Mutating a minibinder against a YdhG-like protein

The target is a YdhG-like domain-containing protein from Bacteroidota, possibly a single domain of it. Its site spans several strands and the nearby loops, mixing hydrophobic side chains with lysines and an arginine.

Target sequence: MSSKNVTDFIANLDHPFKKEFLELRKVILENIPNGNEHIKWNAPSYQINDTDFLTFKLMPPKNIQLVFHRGAKVKEMPKDKLIEDAFGLLKWAANDRAVATFNSMEEVENLKFQLIETINKWVKAL

Starting binder, a helical miniprotein of 64 residues: MYEEYAREGFRRVKEKIKKLGRRPTYEELDKMIKEALKEMGLPEDGYLYQDLYIEALYYLEENR

Structure prediction before any mutation:
Amino acid sequence: MSSKNVTDFIANLDHPFKKEFLELRKVILENIPNGNEHIKWNAPSYQINDTDFLTFKLMPPKNIQLVFHRGAKVKEMPKDKLIEDAFGLLKWAANDRAVATFNSMEEVENLKFQLIETINKWVKAL
Amino acid sequence: MYEEYAREGFRRVKEKIKKLGRRPTYEELDKMIKEALKEMGLPEDGYLYQDLYIEALYYLEENR
């Protein structure tokens, strides 16, 4: 998926938390220099080595969420959570799928360090 | 409407899980979600996909 597709998606995005989304996108892009950005599941999604691992969840439009995962085709669930979540940033749905939630720009700013560290840990565990 | 589609989508996925009679693999769950979306006339890779996947995982953890 080309950067033009993401640019077009953003240009057409009508979301009450668009400013928060844009700031989070900036943080993500600054912290995955060898990753790719494309549109999947009708939202920006981020890949390392052709594996989607971080995807925006923009619906319902009451906040901005980020889904940490290992793509749809993982055959075996890890025995334990994929990373140690020392900050409590993530709500875990499975050992390899978890959600971070941001309800305001203040939360984006206050949790930026924790998000960066979580991204780094997740990428290392892929 | 988002909420109604999300409720109906999850209802369909839950029924497919129950019909299987065991814990689905991730690949089986992916197919169940795509089937549910297709039955509803919705994109298989649209915005509901992630919601249904997450809700199904929560459901499976509750019913381990």
């Amino acid at each position: 998926m080309s950067s033009k597709n993401v640019t077009d998606f953003i240009a057409n995005l009508d979301h009450p938390f668009k400013k928060e989304f844009l700031e989070l996108r900036k943080v993500i892009l600054e912290n995955i220099p060898n990753g790719n950005e494309h549109i999947k599941w009708n939202a920006p999604s981020y890949q390392i080595n052709d594996t989607d691992f971080l995807t925006f969840k923009l619906m319902p439009p009451k906040n901005i969420q980020l889904v940490f995962h290992r793509g749809a085709k993982v055959k075996e669930m890890p025995k334990d959570k994929l990373i140690e979540d020392a900050f409590g940033l993530l709500k875990w749905a499975a050992n390899d799928r978890a959600v971070a939630t941001f309800n305001s720009m203040e939360e984006v700013e206050n949790l930026k360090f924790q998000l960066i560290e979580t991204i780094n840990k997740w990428v290392k565990a892929l | 409407m988002y909420e109604e589609y999300a409720r109906e989508g999850f209802r369909r996925v839950k029924e497919k899980i129950k019909k299987l009679g065991r814990r689905p693999t991730y690949e089986e769950l992916d197919k169940m979600i795509k089937e549910a979306l297709k039955e509803m006339g919705l994109p298989e890779d649209g915005y509901l996909y992630q919601d249904l996947y997450i809700e199904a995982l929560y459901y499976l953890e509750e019913n381990r």

All structures and binding changes here are predicted, not measured. Each step mutates the baseline, the best binder so far, and is compared with it.

Step 1 is Gly46→Glu, in a binder loop. The starting design has no reliable placement on the target, so the glycine's contacts are unknown. The mutation is predicted to be roughly affinity-neutral and is not kept. Placement remains uncertain.

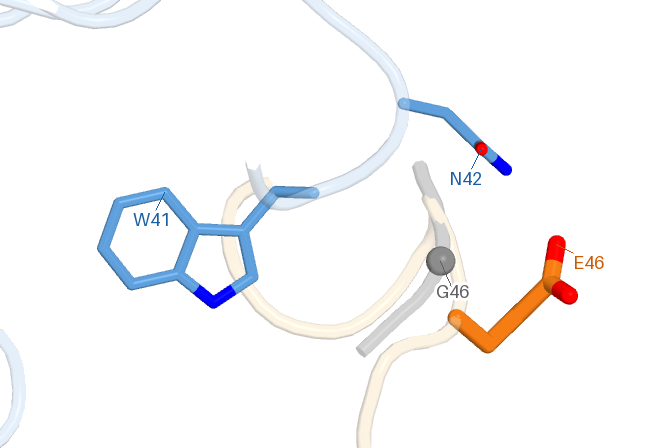
Gly46→Glu near target Trp41 and Asn42, with the old residue gray, the new one orange and target residues blue. Throughout, dashed lines are the polar contacts of just the one model drawn; the text follows the consensus of the predictions, so the two can differ.

Step 2 pairs Gly46→Phe with Ile54→Phe in helix 3, again without known contacts. The variant is the weaker predicted binder and is dropped. It also fails to dock convincingly, leaving no structural explanation.

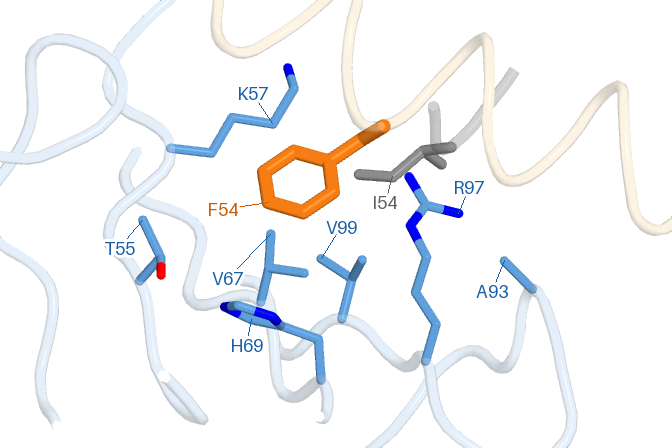
Ile54→Phe among target residues including Val67, Arg97 and Val99.

Step 3 removes two acids from helix 3 with Asp51→Ser and Glu61→Ala; neither has established partners. The model expects improved binding, and this becomes the baseline. The binder now has a credible placement, with Ser51 grazing target Lys57 and Met59, and Ala61 grazing target Ala93. Smaller, uncharged side chains may let the helix settle, though their separate effects are unknown.

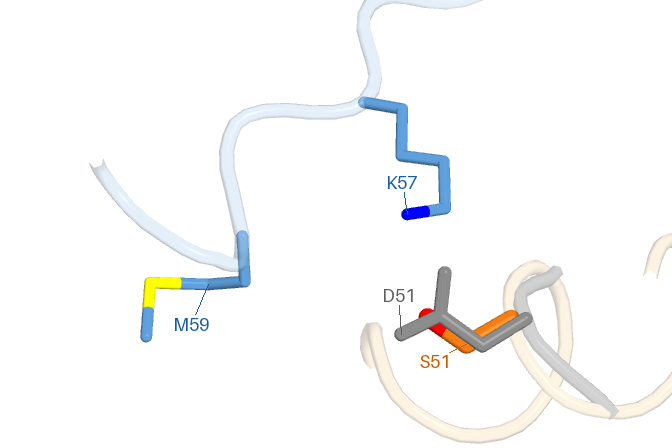
Asp51→Ser beside target Lys57 and Met59.

Step 4 makes Tyr53→Asp and Tyr58→Phe in helix 3. Tyr53 rests against target Arg97, and Tyr58 against target Lys91 and Ala93. Predicted binding improves, and both mutations are carried forward. Asp53 forms a salt bridge with Arg97, while Phe58 keeps the tyrosine's partners and adds target Trp92. Charge pairing and a more hydrophobic ring could each help, but this step does not separate them.

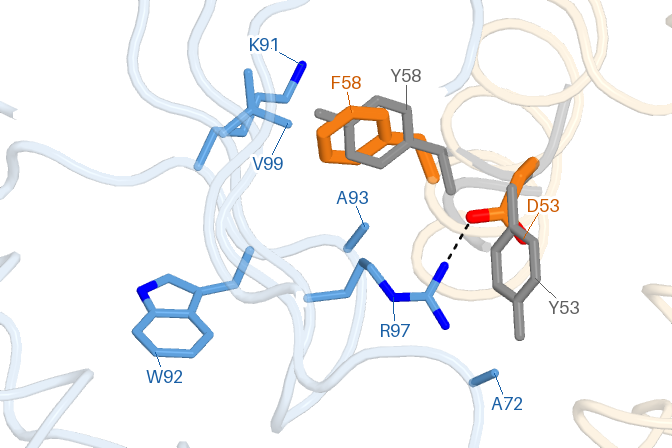
Tyr53→Asp and Tyr58→Phe with target Lys91, Trp92, Ala93 and Arg97.

Step 5, Phe58→Arg, replaces the ring lying on target Lys91, Trp92 and Ala93. In the modelled complex the change is about affinity-neutral, so Phe58 stays. Arg58 still meets Ala93 but puts a positive charge near Lys91. Binder Ser51 gains a hydrogen bond to target Lys57, and binder Ile54 shifts from target Arg97 to Lys57, which may offset the repulsion.

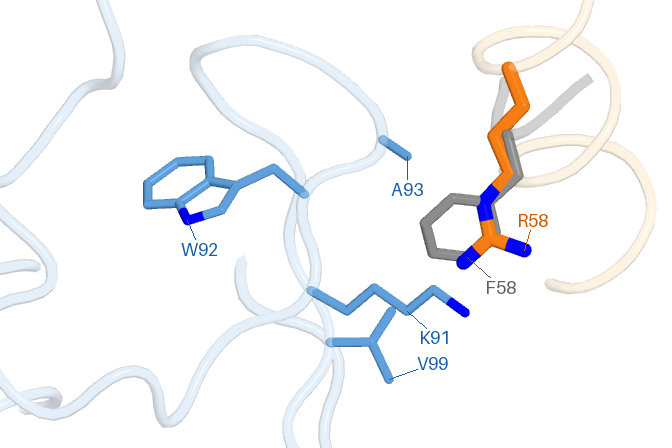
Phe58→Arg with target Lys91, Trp92, Ala93 and Val99.

Step 6 is Leu57→Tyr in helix 3, where the leucine contacts target Ala93 and Arg97. The variant is predicted to bind neither clearly more strongly nor more weakly, and is set aside. Tyr57 also reaches target Ala94, and the backbone of binder Tyr47 gains a hydrogen bond to target Asn42, but these additions apparently count for little.

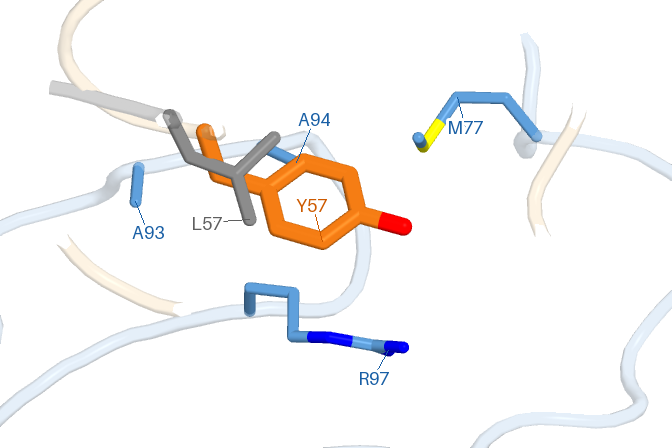
Leu57→Tyr with target Met77, Ala93, Ala94 and Arg97.

Step 7 combines Ala6→Val and Phe10→Leu in helix 1 with Lys34→Arg in helix 2. None of the old residues touches the target consistently. The model expects better binding, and all three mutations join the baseline. The new residues also lack lasting contacts, but binder Glu3 gains a salt bridge with target Lys62, and the binder's Tyr47 backbone bonds to target Asn42. Repacking within the binder may position its binding face better.

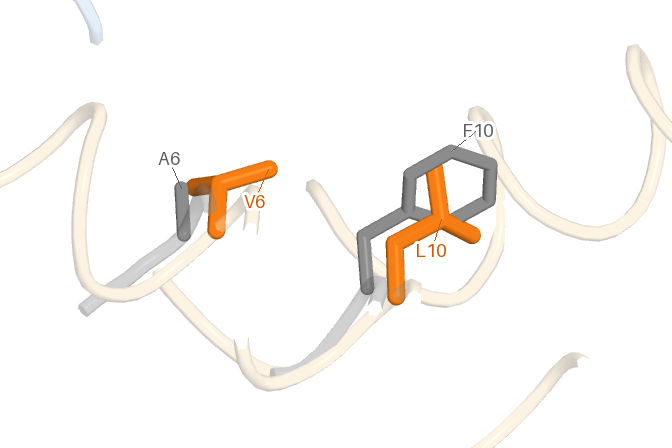
Ala6→Val and Phe10→Leu, with no target residue near enough to draw.

Step 8 makes Tyr2→Phe in helix 1, along with the reversions Ser51→Asp and Ala61→Glu. Tyr2 lies on target Met59 and Pro60, while Ser51 and Ala61 make only their glancing contacts. Predicted binding worsens sharply, and the baseline stands. Asp51 gains a salt bridge with target Lys57, and Glu61 still only brushes target Ala93, but Phe2 loses Pro60. Binder Tyr47 loses its backbone bond to target Asn42 and its packing on Met59, and binder Gln50 comes off Lys57. The salt bridge seems not to repay these losses, though no single mutation can be blamed.

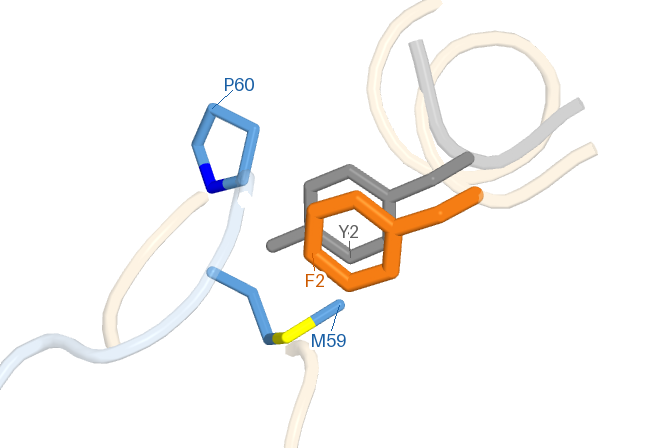
Tyr2→Phe beside target Met59 and Pro60.

Step 9 makes Tyr47→Ser and Gln50→Asp in helix 3. Tyr47 hydrogen-bonds with target Asn42 and lies against it and Met59. Gln50 contacts target Trp41 and Lys57 and hydrogen-bonds to the target's Phe56 backbone. The pair is predicted to be strongly affinity-reducing and is discarded. The binder can no longer be placed reliably, plausibly because the shorter side chains cannot reach those partners.

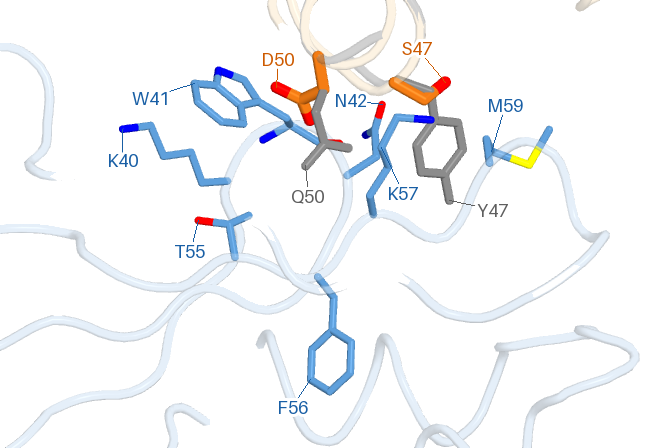
Tyr47→Ser and Gln50→Asp, overlaid on the earlier design's pose, with target Trp41, Asn42, Phe56, Lys57 and Met59.

Step 10 is Met1→Ser at the binder's N-terminus, which has no persistent target contact. The variant is the stronger predicted binder and becomes the baseline. Ser1 has no persistent contact either, and the bond from binder Tyr47's backbone to target Asn42 disappears. The contacts do not explain this gain.

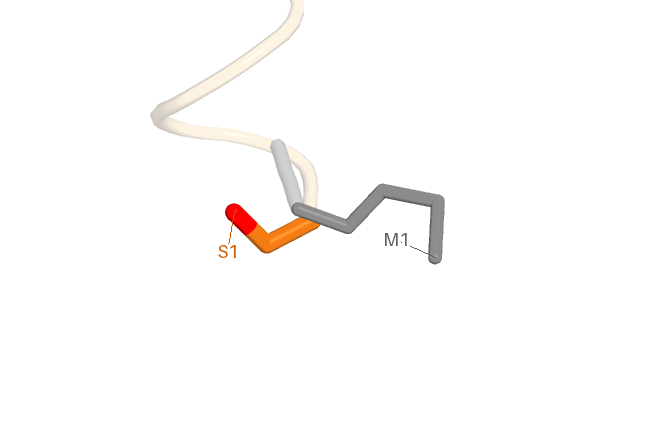
Met1→Ser, with no target residue within drawing range.

Step 11 makes Asp45→Glu in the loop before helix 3, plus Leu57→Phe. Asp45 brushes target Trp41 and Asn42, and Leu57 sits on target Ala93 and Arg97. The model expects greatly diminished binding, so neither is kept. Glu45 has no stable contact, while Phe57 adds target Ala94. Since tyrosine was tolerated at 57, the loop mutation is a reasonable suspect, but it is not tested alone.

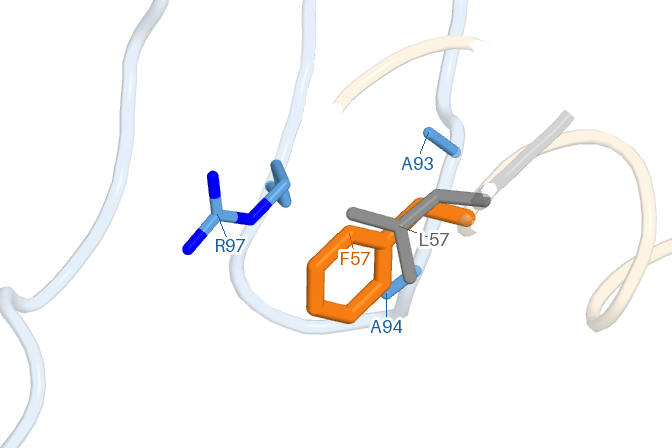
Leu57→Phe with target Ala93, Ala94 and Arg97.

Step 12 combines Tyr2→Phe, Tyr47→Ala and Phe58→Asp. On the target, the old rings cover Met59 and Pro60, Asn42 and Met59, and Lys91 through Ala93, respectively. Computed binding is far worse, and the variant is dropped. No dependable docking remains, probably because aromatic packing is stripped from both ends of the binding stretch of helix 3.

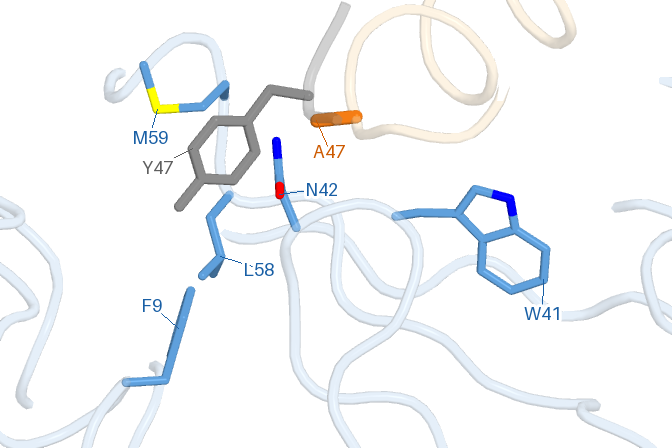
Tyr47→Ala with target residues including Trp41, Asn42 and Met59.

Step 13 is Leu48→Glu, early in helix 3, where the leucine has no regular target partner. The change is predicted to be affinity-enhancing and is adopted. Glu48 only skims target Asn42. However, the backbone of binder Tyr47 now hydrogen-bonds to the target's Trp41 backbone and to Asn42, replacing a bond to the Asn42 backbone. Binder Tyr2 also gains a hydrogen bond to target Lys57. The benefit therefore looks indirect, perhaps from better seating of this end of the helix.

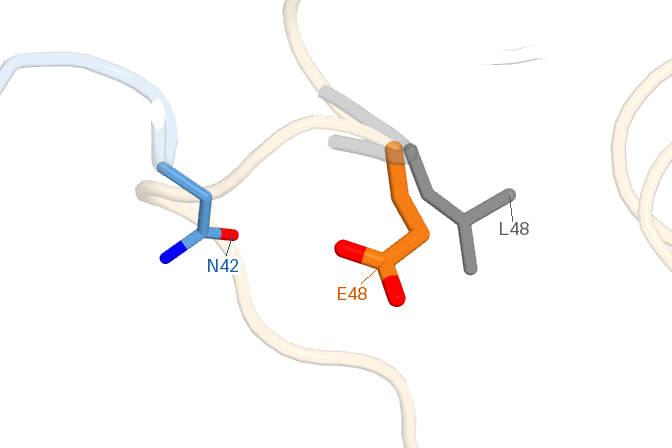
Leu48→Glu beside target Asn42.

Step 14, Leu57→Met, changes the side chain resting on target Ala93 and Arg97. The variant is the weaker binder in the prediction, so leucine remains. Met57 makes only faint contact with target Ala93, Ala94 and Arg97. A flexible, unbranched chain may sit less firmly here than leucine or a ring.

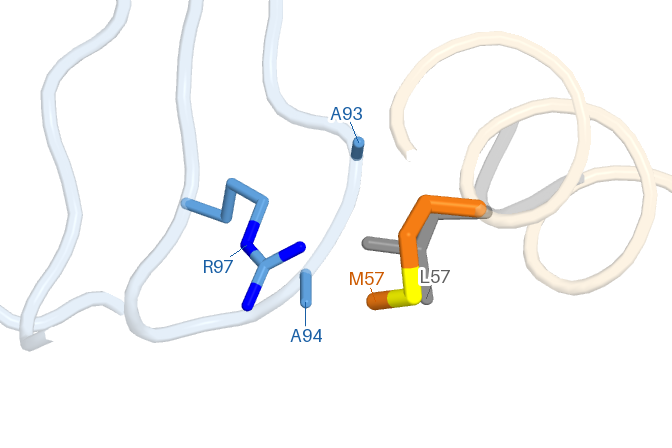
Leu57→Met with target Ala93, Ala94 and Arg97.

Step 15 makes Tyr26→Trp in helix 2, Asp45→Ser and Gln50→Glu. Tyr26 lies against target Met77 and Asp96 and hydrogen-bonds to the latter. Asp45 grazes target Trp41, and Gln50 holds target Trp41, Phe56 and Lys57. The model expects much poorer binding, and the baseline is unchanged. The placement becomes uncertain. Tryptophan lacks the tyrosine hydroxyl, and glutamate cannot donate a hydrogen bond as glutamine does, so either might contribute, as might the loop change.

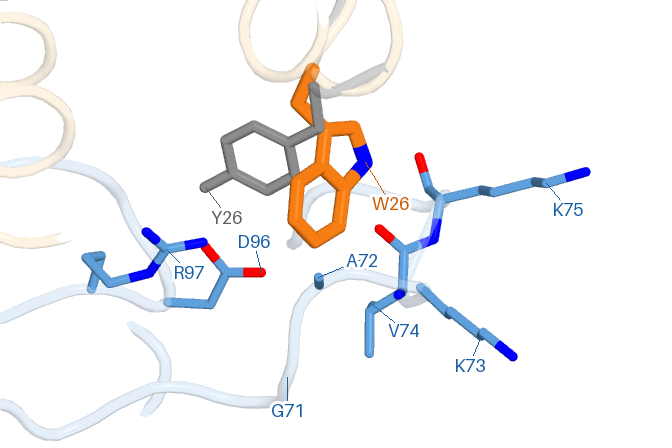
Tyr26→Trp, overlaid on the earlier design's pose, with target Val74, Lys75, Asp96 and Arg97.

Step 16 is Gln50→His alone, replacing the amide that lies against target Trp41 and Lys57 and bonds to the Phe56 backbone. Predicted binding falls steeply, so Gln50 is retained. His50 keeps the packing and adds target Thr55 and Val67, but lacks that hydrogen bond. Binder Tyr47 loses its backbone bond to target Asn42, and binder Tyr49 and Ile54 leave target Trp41 and Val99, respectively. The rigid ring probably cannot match glutamine's bonding geometry and unsettles its neighbours.

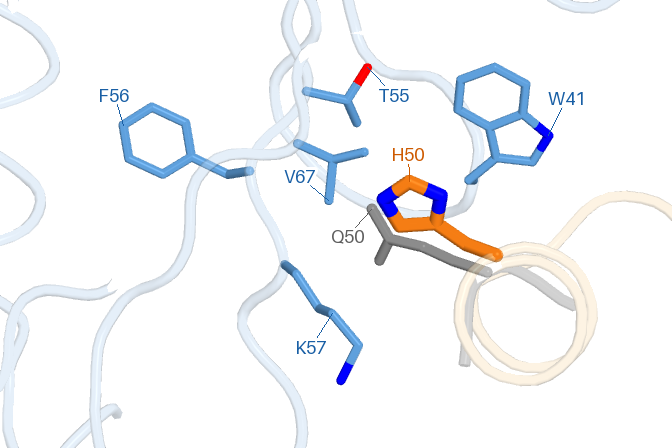
Gln50→His with target Trp41, Thr55, Phe56, Lys57 and Val67.

Step 17, Asp53→Tyr, restores the starting residue where aspartate pairs with target Arg97. The reversion is predicted to reduce affinity greatly and is not kept. Tyr53 hydrogen-bonds to Arg97 but offers no opposite charge, and the bonds that binder Tyr2 and Tyr47 gained in step 13 are lost, although Tyr47 regains its bond to the target's Asn42 backbone. This isolates Asp53 as valuable in the present baseline, most likely for its salt bridge.

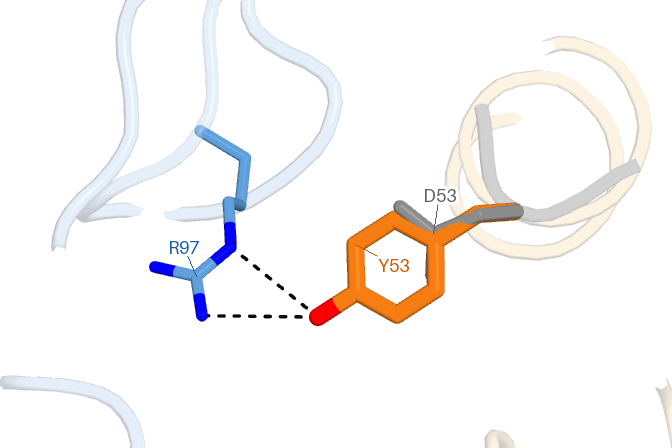
Asp53→Tyr beside target Arg97.

The best design is the one from step 13, carrying Met1→Ser, Ala6→Val, Phe10→Leu, Lys34→Arg, Leu48→Glu, Asp51→Ser, Tyr53→Asp, Tyr58→Phe and Glu61→Ala. It is predicted to bind far better than the start, with a confidently modelled interface.

Final sequence: SYEEYVREGLRRVKEKIKKLGRRPTYEELDKMIREALKEMGLPEDGYEYQSLDIEALFYLAENR

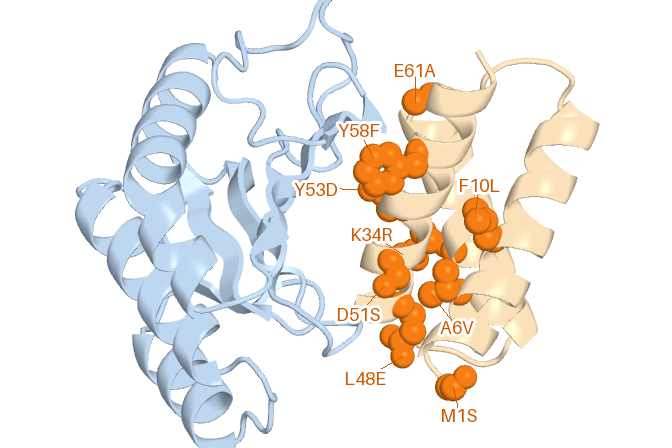
The final complex, with the target pale blue, the binder pale orange and side chains that differ from the start as orange spheres.

The predictions favor an interface carried by binder helix 3. The clearest preferences, each backed by a single mutation, are glutamine at 50, bonding to the target's Phe56 backbone, and aspartate at 53, opposite target Arg97. Around them, binder Tyr47 and Tyr49 engage the target's Trp41 and Asn42 loop, while hydrophobic Ile54, Leu57 and Phe58 cover the target strands around Ala93 and Val99. Position 57 tolerates tyrosine but does worse with methionine, and 58 tolerates arginine. From the other helices, Tyr2 meets target Lys57, Met59 and Pro60, Glu3 pairs with target Lys62, and Tyr26 bonds to target Asp96, though none is tested alone.

The predictions also favor glutamate at 48 and, as a pair, small neutral residues at 51 and 61, and they reward some changes outside the interface. They disfavor every variant that replaces Tyr47 or Asp45, although those always carry other mutations. They also argue against adding acids indiscriminately to match this basic site, or trading a well-placed hydrogen bond for extra packing.